# Edits to an antibody Fv against ribosomal protein S24e

The target is 30S ribosomal protein S24e from Candidatus Pacearchaeota.

Target sequence: MNIEREFRNNLLKRKEIELEVESESNSGYEGIRKIIVEKFGSDGSLVVVKKLAGNFGSNKFHASVFIYDSQEAIGKTEIKKKEKKK

Starting Fv, numbered sequentially along each chain: VH: QVQLLESGGKLVKPGGSLRLSCAASGFDFDLFRMIWIRQAPGKGLEWISYISPLGKKIIYADSLMGRFTISRDNAKNSLYLQMNSLRTEDTAVYYCARLNVVYPSESSKHYYIAHWGQGTLVTVSS VL: DIVMTQSPLSLPVTPGEPASISCRSSQSVVDSDGYSFLEWYLQKPGQSPQLLIYLVSKRFSGVPDRFSGSGSGTDFTLKISRVEAEDAGVYYCMQSLQYPNTFGGGTKVEIK

Here is the predicted structure of the unmutated complex.
């Protein structure tokens, strides 16, 4: 796992992270959340995986992740579509 | 919207047992810490038990240790409280609640009770 | 256990007037980084409690700005700048520094 970029957004009270991870084509959003929790010591309920993109023909993929400072900060910024996911 | 709904409260004789349930919806239940709090009629609030998101860490108020068991079933989005050897002083409204988390700094983490259920009444009486 | 003591026990208030509630802890509720772990809850008649303030002074989502909290260490205050009829109920402070988390005995605010 490589951290490609880390930016502190004080207005939205979050860290914005771009990272590259190797291997498991089936890691998915939960896999990225777990990696972030372990690496940053974050609470999983404060981690939002915004984007997860694979490179064709590669065992590497790129993730865009926000780590919020609080549930209140998530509530102010993240808009939930009713079409949720289970 | 976060919803918590307790059920199972009823009249029970001293020495009896009772299991309370709390149905959760509107959030990813397996990411959140949950607690039980109770309130005897006309009295204040008492924290009684805590369970971590995966159920690996559990804490009880000392006065209740050994009689009550907190558990969760993340596949069913449900929290439970098994109460055994019930006493009249266990008569209360029982609330389930979800803890939110805040990091006021990178090295400080704080949990607080953000969402409460409506409560379920347990009456322990001869 | 940390004992939380509230005063007054009962507070009749005229609508539109300010109200102030005190909460004191038997020992410090400050973490190693200097943050006081103190919350305020309101229980309206016939309802479950609801969160008003966390971390001494931070208003929870949807809580009107007429509610404010202050204090540090062992001495804390909740203020309501202009009490409204819907503010009636029992107010509880709580320390969340250590387990068991403990509540104050409550302050009943009545609208006169």
């Amino acid at each position: 796992m490589n951290i490609e970029r880390e930016f502190r957004n004080n207005l939205l009270k979050r860290k914005e992270i771009e990272l590259e991870v190797e291997s498991e084509s089936n890691s998915g959003y939960e896999g990225i959340r777990k990696i972030i929790v372990e690496k940053f010591g974050s609470d999983g309920s404060l981690v939002v995986v915004k984007k997860l993109a694979g490179n064709f023909g590669s065992n590497k993929f790129h993730a865009s992740v926000f780590i919020y400072d609080s549930q209140e900060a998530i509530g102010k910024t993240e808009i939930k579509k009713k079409e949720k996911k289970k | 919207q976060v919803q918590l709904l307790e059920s199972g409260g009823k009249l029970v004789k001293p020495g009896g047992s009772l299991r309370l349930s709390c149905a959760a919806s509107g959030f990813d239940f397996d990411l959140f810490r949950m607690i039980w709090i109770r309130q005897a009629p006309g009295k204040g609030l008492e924290w009684i038990s805590y369970i971590s998101p995966l159920g690996k860490k559990i804490i009880y108020a000392d006065s209740l240790m050994g009689r009550f068991t907190i558990s969760r079933d993340n596949a069913k989005n449900s929290l439970y409280l098994q109460m055994n050897s019930l006493r009249t002083e266990d008569t209360a409204v029982y609330y389930c609640a979800r803890l939110n988390v805040v990091y006021p700094s990178e090295s400080s983490k704080h949990y607080y009770i953000a969402h409460w259920g409506q409560g379920t009444l347990v009456t322990v009486s001869s | 256990d940390i004992v939380m003591t509230q005063s007054p026990l009962s507070l009749p208030v005229t609508p539109g007037e300010p109200a102030s509630i005190s909460c004191r802890s038997s020992q410090s509720v400050v973490d190693s980084d200097g943050y006081s772990f103190l919350e305020w809850y309101l229980q309206k008649p016939g309802q479950s409690p609801q969160l008003l303030i966390y971390l001494v002074s931070k208003r929870f989502s949807g809580v009107p700005d007429r509610f404010s909290g202050s204090g540090s260490g062992t001495d804390f205050t909740l203020k309501i700048s202009r009490v409204e009829a819907e503010d009636a109920g029992v107010y509880y402070c709580m320390q969340s520094l250590q387990y068991p988390n403990t509540f104050g005995g409550g302050t009943k605010v009545e609208i006169k």

Every structure and binding outcome described here comes from computation rather than experiment.

(1) The first candidate carries heavy F32W and Y103T, and its predicted binding is far weaker than that of its parent, the starting design. In the parent, heavy Phe32 in CDR-H1 rests against target Ser45 and Gln71. Heavy Tyr103 in CDR-H3 contacts target Asp43 and Leu46 and hydrogen-bonds to the backbones of Asp43 and Asp69. The candidate cannot be placed reliably, and neither edit can be blamed alone.

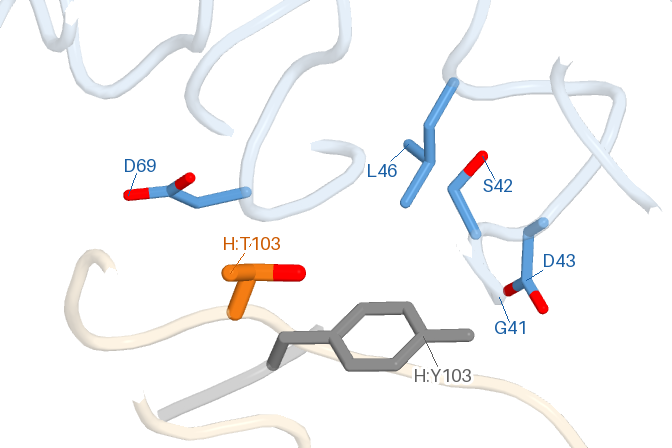
Heavy Y103T, with the old side chain gray, the new one orange, and target residues including Asp43, Leu46 and Asp69 blue. Each close-up shows one of several predicted models, with close polar atoms joined by dashes; some don't hold up in repeat predictions, and the text doesn't count them.

(2) Were the parent to take on heavy Y103A and Y112G, the predicted result would be a large loss of binding. Both CDR-H3 rings disappear, one from target Asp43 and Leu46, the other from a hydrogen bond with target Glu72. No dependable pose emerges, perhaps because the loop loses both contact surface and rigidity.

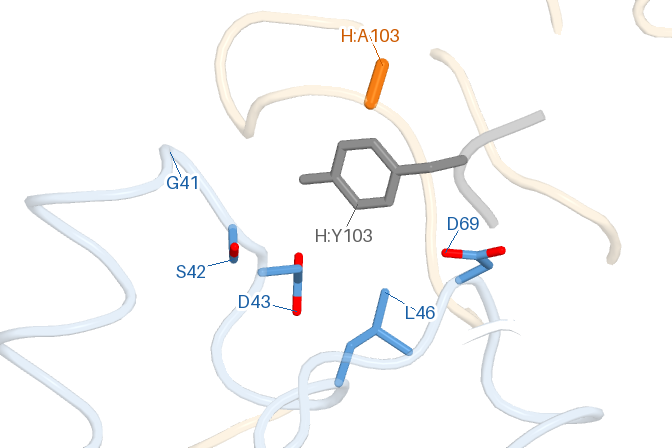
Heavy Y103A, overlaid on the parent's pose, near target Asp43, Leu46 and Asp69.

(3) With heavy F32Q and Y103K engineered in, the Fv is expected to be a much looser partner. Flexible polar chains replace the rings that meet target Ser45 and Leu46. Lysine might seem suited to nearby target Asp43 and Asp69, but the model finds no convincing arrangement, suggesting that charge does not replace the lost packing.

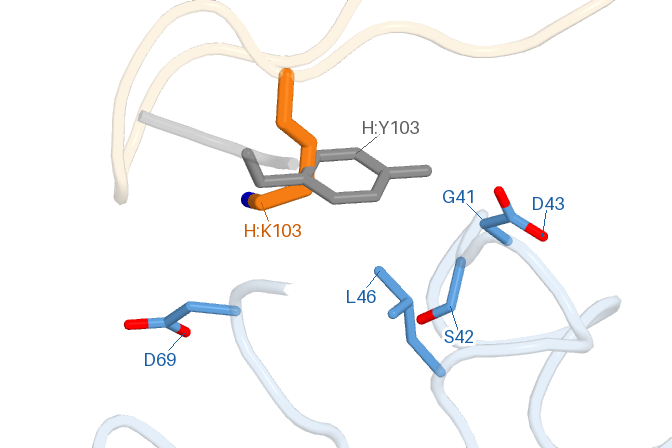
Heavy Y103K beside target Asp43, Leu46 and Asp69.

(4) For heavy R98H with Y112F, predicted affinity falls far below the parent's. In the parent's CDR-H3, Arg98 only grazes target Gln71, while Tyr112 hydrogen-bonds to target Glu72. Losing the hydroxyl may matter, or the arginine may support the loop's shape; the candidate's placement is too uncertain to tell.

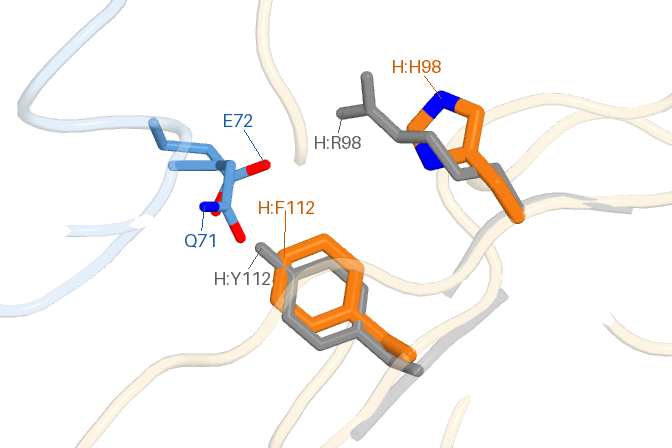
Heavy R98H and Y112F, overlaid on the parent's pose, with target Gln71 and Glu72.

(5) This candidate carries heavy Y103M and E106D, and its predicted binding is stronger than the parent's. Heavy Met103 gives up target Asp43 for Ser42 but keeps the Leu46 contact and the backbone bond to Asp69. Heavy Asp106 preserves the salt bridge to target Lys15, and heavy Lys109 gains hydrogen bonds to the target backbone at Gly41 and Ser42. A pliable nonpolar chain may help the loop settle, though neither edit is isolated. Both are carried forward.

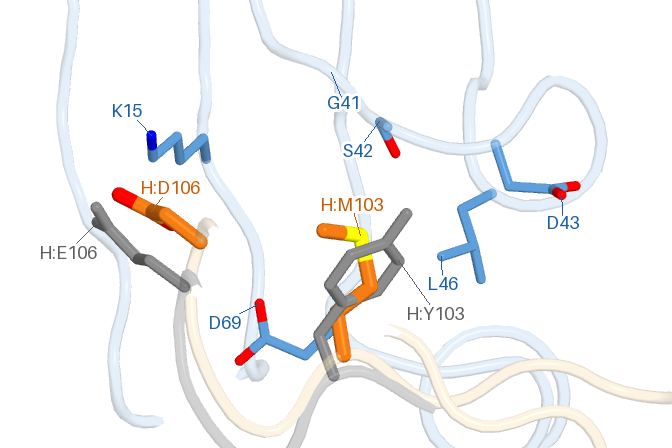
Heavy Y103M and E106D with target Lys15, Ser42, Leu46 and Asp69.

(6) Introducing heavy Y111M and Y112S would sharply reduce predicted binding. These CDR-H3 tyrosines hydrogen-bond to target Asp43 and Glu72, respectively, and the second also leans on Glu72. Methionine lacks a hydroxyl and serine has little reach, which may explain why no reliable complex appears.

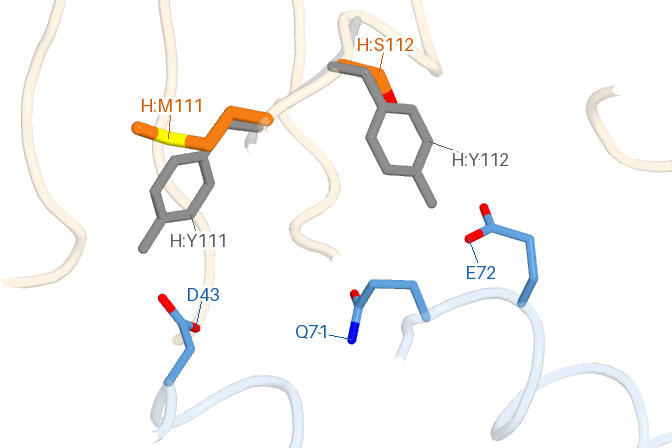
Heavy Y111M and Y112S, overlaid on the parent's pose, near target Asp43, Gln71 and Glu72.

(7) If heavy F32N and K109S are built in, the target is predicted to find the Fv a far looser partner. The edits remove the ring lying against target Ser45 and Gln71, along with the lysine bonded to the Gly41 and Ser42 backbone. The pose is unresolved; the shorter side chains plausibly cannot span these gaps.

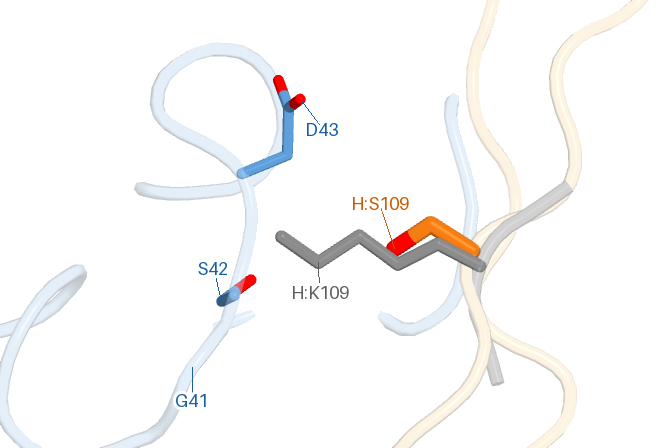
Heavy K109S, overlaid on the parent's pose, beside target Gly41, Ser42 and Asp43.

(8) With heavy L54S alone, predicted affinity increases over the parent's. This CDR-H2 leucine has no stable target contact, whereas serine hydrogen-bonds to Glu38 on a target helix. The pose shifts: heavy Asp28 and Asp30 form salt bridges with target Arg33 and Lys34, respectively, and heavy Leu31 trades target Ser45 for Lys34. Heavy Phe32 leaves target Gln71, and heavy Arg33 loses its bridge to target Asp43. A small hydrogen-bond donor apparently favors seating against the helix. The edit is kept.

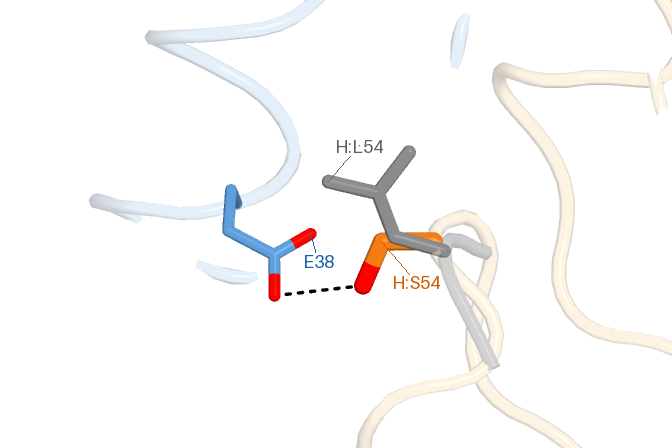
Heavy L54S and target Glu38, with the old binder overlaid on the new pose.

(9) The heavy D30G candidate is assessed here, and its predicted binding is on par with the parent's. Glycine forfeits the salt bridge to target Lys34, while heavy Ser54 adds a backbone hydrogen bond to target Glu38. Either the bridge contributes little or the new bond offsets it. The parent is retained.

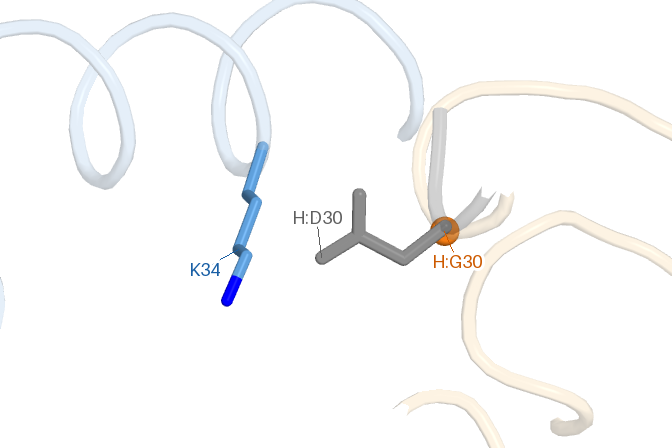
Heavy D30G beside target Lys34.

(10) Were heavy L31N and K109Y adopted, computed binding would drop steeply. In the parent, heavy Leu31 nestles among target Arg33, Lys34, Val37 and Gly44, sharing a backbone bond with Gly44, and heavy Lys109 meets target Gly41. The candidate docks differently, with heavy Asn31 merely brushing target Glu72 and Lys76, and heavy Tyr109 against target Ile79 and Lys82. Polar asparagine probably suits the leucine's site poorly.

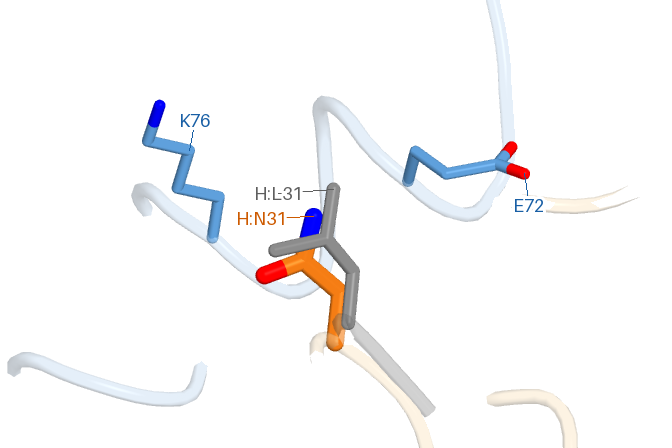
Heavy L31N near target Glu72 and Lys76, with the old binder overlaid on the new pose.

(11) Engineering in heavy F32L and Y111L makes the Fv a looser partner in the model. Heavy Phe32 covers target Asp43, Gly44 and Ser45, but leucine reaches only Asp43. Heavy position 111 loses its faint contact with target Gly41, and heavy Arg33 also leaves that glycine. A new hydrogen bond from light Tyr54 to target Glu72 seems insufficient compensation. A flat ring may fit this target loop better than a branched chain.

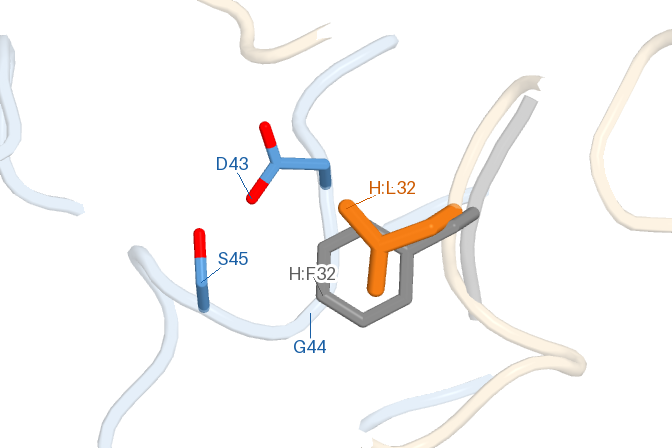
Heavy F32L against target Asp43, Gly44 and Ser45.

(12) For heavy V102H with M103F, computed affinity rises above the parent's. Heavy His102 touches target Ser70, as valine does. Heavy Phe103 keeps the backbone bond to target Asp69 and extends packing from Ser42 alone to Leu46 and Asp69 as well. New hydrogen bonds join the heavy Ser54 backbone to target Glu38 and heavy Tyr111 to the target Gly41 backbone. The ring's broader coverage is a plausible cause, although histidine may contribute. This candidate becomes the parent.

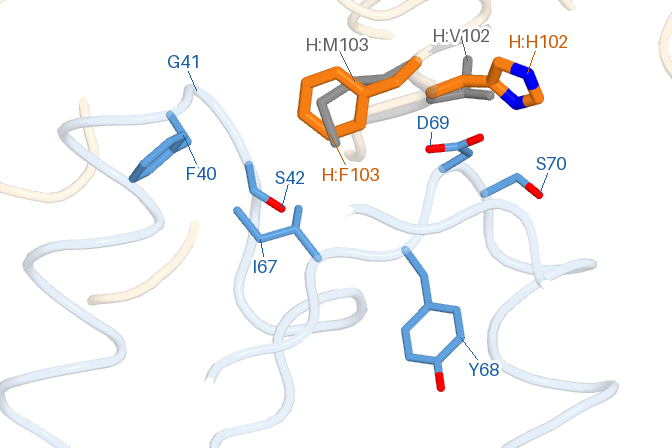
Heavy V102H and M103F with target Ser42, Tyr68, Asp69 and Ser70.

(13) This candidate carries heavy D30N, and its modelled binding roughly matches the parent's. The salt bridge to target Lys34 gives way to glancing contacts with target Glu30 and Lys34, while heavy Phe103 picks up target Gly41. As with glycine, the charge appears dispensable. The edit is not kept.

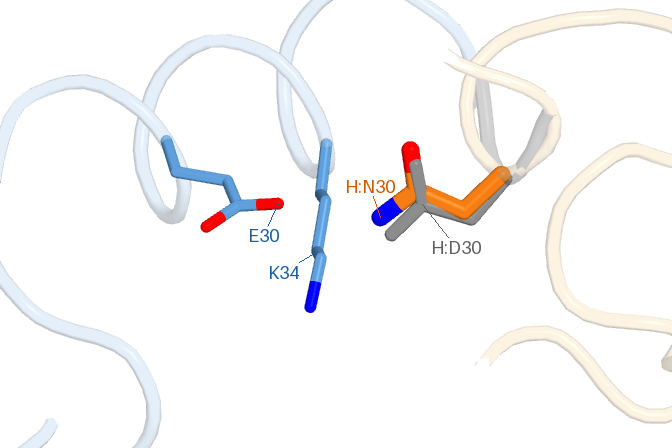
Heavy D30N near target Glu30 and Lys34.

(14) Taking on heavy L31G would bring a large predicted loss of binding. The edit deletes the side chain lodged among target Arg33, Lys34, Val37 and Gly44, and no trustworthy pose remains. This single edit points to heavy Leu31 as an anchor, probably through nonpolar contact with the valine and the carbon stems of the two basic residues.

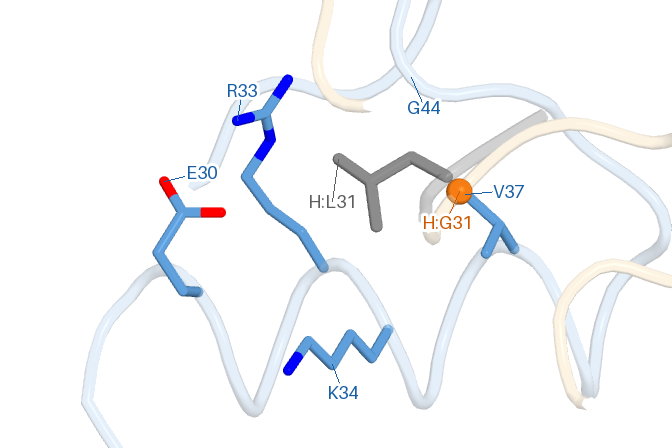
Heavy L31G, overlaid on the parent's pose, among target Arg33, Lys34, Val37 and Gly44.

(15) If heavy D30E and F32Y are introduced, the expected result is a much looser partner. Heavy Glu30 loses the bridge to target Lys34 and lies near the like-charged target Glu30. Heavy Tyr32 keeps target Ser45 but exchanges Asp43 and Gly44 for Gln71, and heavy Ser54 loses its backbone bond to target Glu38. Since losing the bridge is tolerated elsewhere, charge repulsion or the added hydroxyl is the likelier cause.

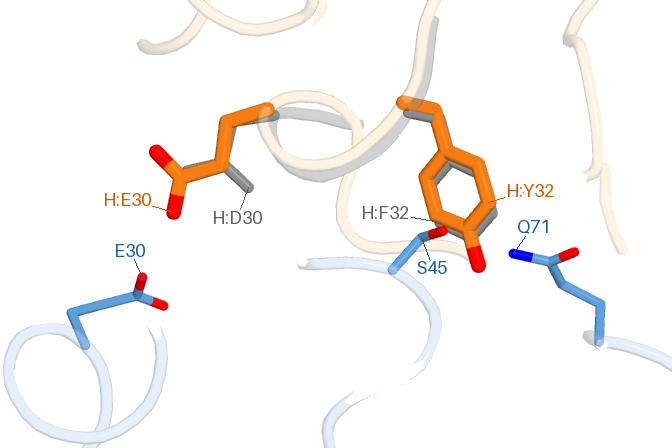
Heavy D30E and F32Y near target Glu30, Ser45 and Gln71, with the old binder overlaid on the new pose.

(16) With heavy Y111S and Y112L, predicted affinity decreases greatly. In the parent, heavy Tyr111 bonds to the target Gly41 backbone and heavy Tyr112 only skims target Gln71. The candidate has no well-defined placement. Such sparse contacts hardly explain the loss, so the rings may also brace CDR-H3.

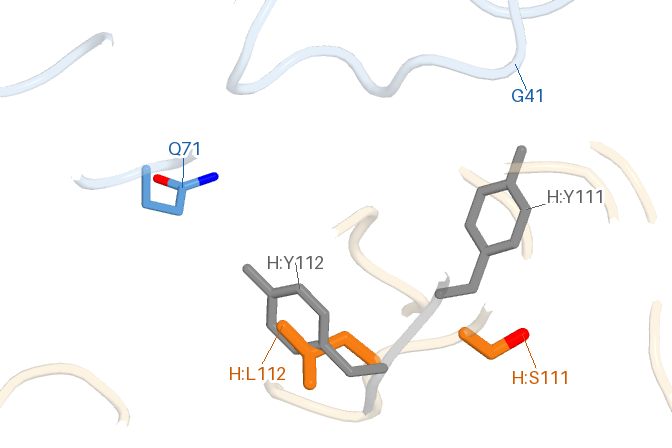
Heavy Y111S and Y112L, overlaid on the parent's pose, with target Gly41 and Gln71.

(17) The candidate assessed here combines heavy F103V and Y112G, and its computed binding is far weaker than the parent's. Valine is probably too short to cover target Ser42, Leu46 and Asp69 as phenylalanine does. Glycine removes the ring near target Gln71 and may slacken the loop. Without a credible pose, both explanations remain tentative.

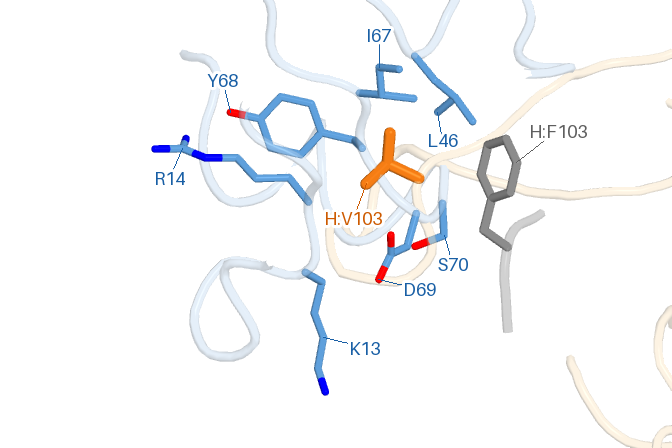
Heavy F103V, overlaid on the parent's pose, near target Leu46, Tyr68 and Asp69.

(18) Were the parent to acquire heavy F32Y and F103Y, predicted binding would fall sharply. Heavy Tyr32 moves to target Ser45 and Gln71, and heavy Tyr103 bonds to the target Asp43 backbone. The pose shifts, restoring the bridge from heavy Arg33 to target Asp43 but breaking those from heavy Asp28 and Asp30, while heavy Leu31 leaves target Lys34 for Ser45. These contacts resemble the starting design's, suggesting that one or both hydroxyls favor the earlier seating. The parent stands.

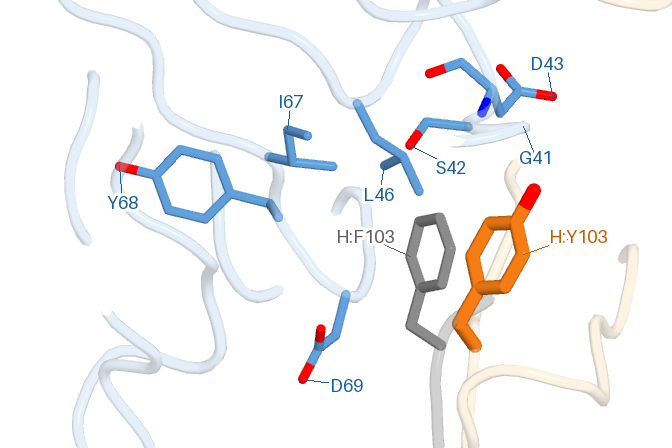
Heavy F103Y with target Ser42, Asp43, Leu46 and Asp69.

The best design is candidate 12, which carries heavy L54S, V102H, Y103F and E106D relative to the start. Its predicted binding is far stronger than the starting design's, and its interface is modelled with confidence.

Final Fv: VH: QVQLLESGGKLVKPGGSLRLSCAASGFDFDLFRMIWIRQAPGKGLEWISYISPSGKKIIYADSLMGRFTISRDNAKNSLYLQMNSLRTEDTAVYYCARLNVHFPSDSSKHYYIAHWGQGTLVTVSS VL: DIVMTQSPLSLPVTPGEPASISCRSSQSVVDSDGYSFLEWYLQKPGQSPQLLIYLVSKRFSGVPDRFSGSGSGTDFTLKISRVEAEDAGVYYCMQSLQYPNTFGGGTKVEIK

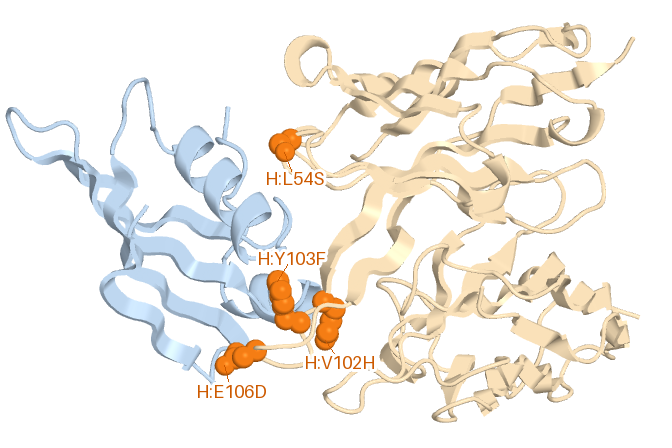
The final complex, with the target pale blue, the binder pale orange, and side chains that differ from the start as orange spheres.

The predictions favor a heavy chain that grips both the target helix spanning Arg33 to Glu38 and the loop from Gly41 to Leu46. On the helix, they favor nonpolar leucine at heavy 31 against target Val37, and a small donor, serine, at heavy 54 facing target Glu38. Single edits support both choices.

Paired edits suggest phenylalanine at heavy 32, across target Asp43 to Ser45, and a large nonpolar residue at heavy 103, preferably phenylalanine, covering target Leu46 while its backbone bonds to Asp69. The best design also keeps heavy Arg33, Val101 and Lys109 along that target loop, heavy His102 on target Ser70, and an acid at heavy 106, now paired with target Arg8. Heavy 30 tolerates glycine or asparagine despite its salt bridge.

The predictions argue against stripping the side chain from heavy Leu31. Less certainly, because the edits come in pairs, they disfavor replacing heavy Phe32, Tyr111 or Tyr112, placing small or charged residues at heavy 103, restoring its hydroxyl, or lengthening the acid at heavy 30 near target Glu30.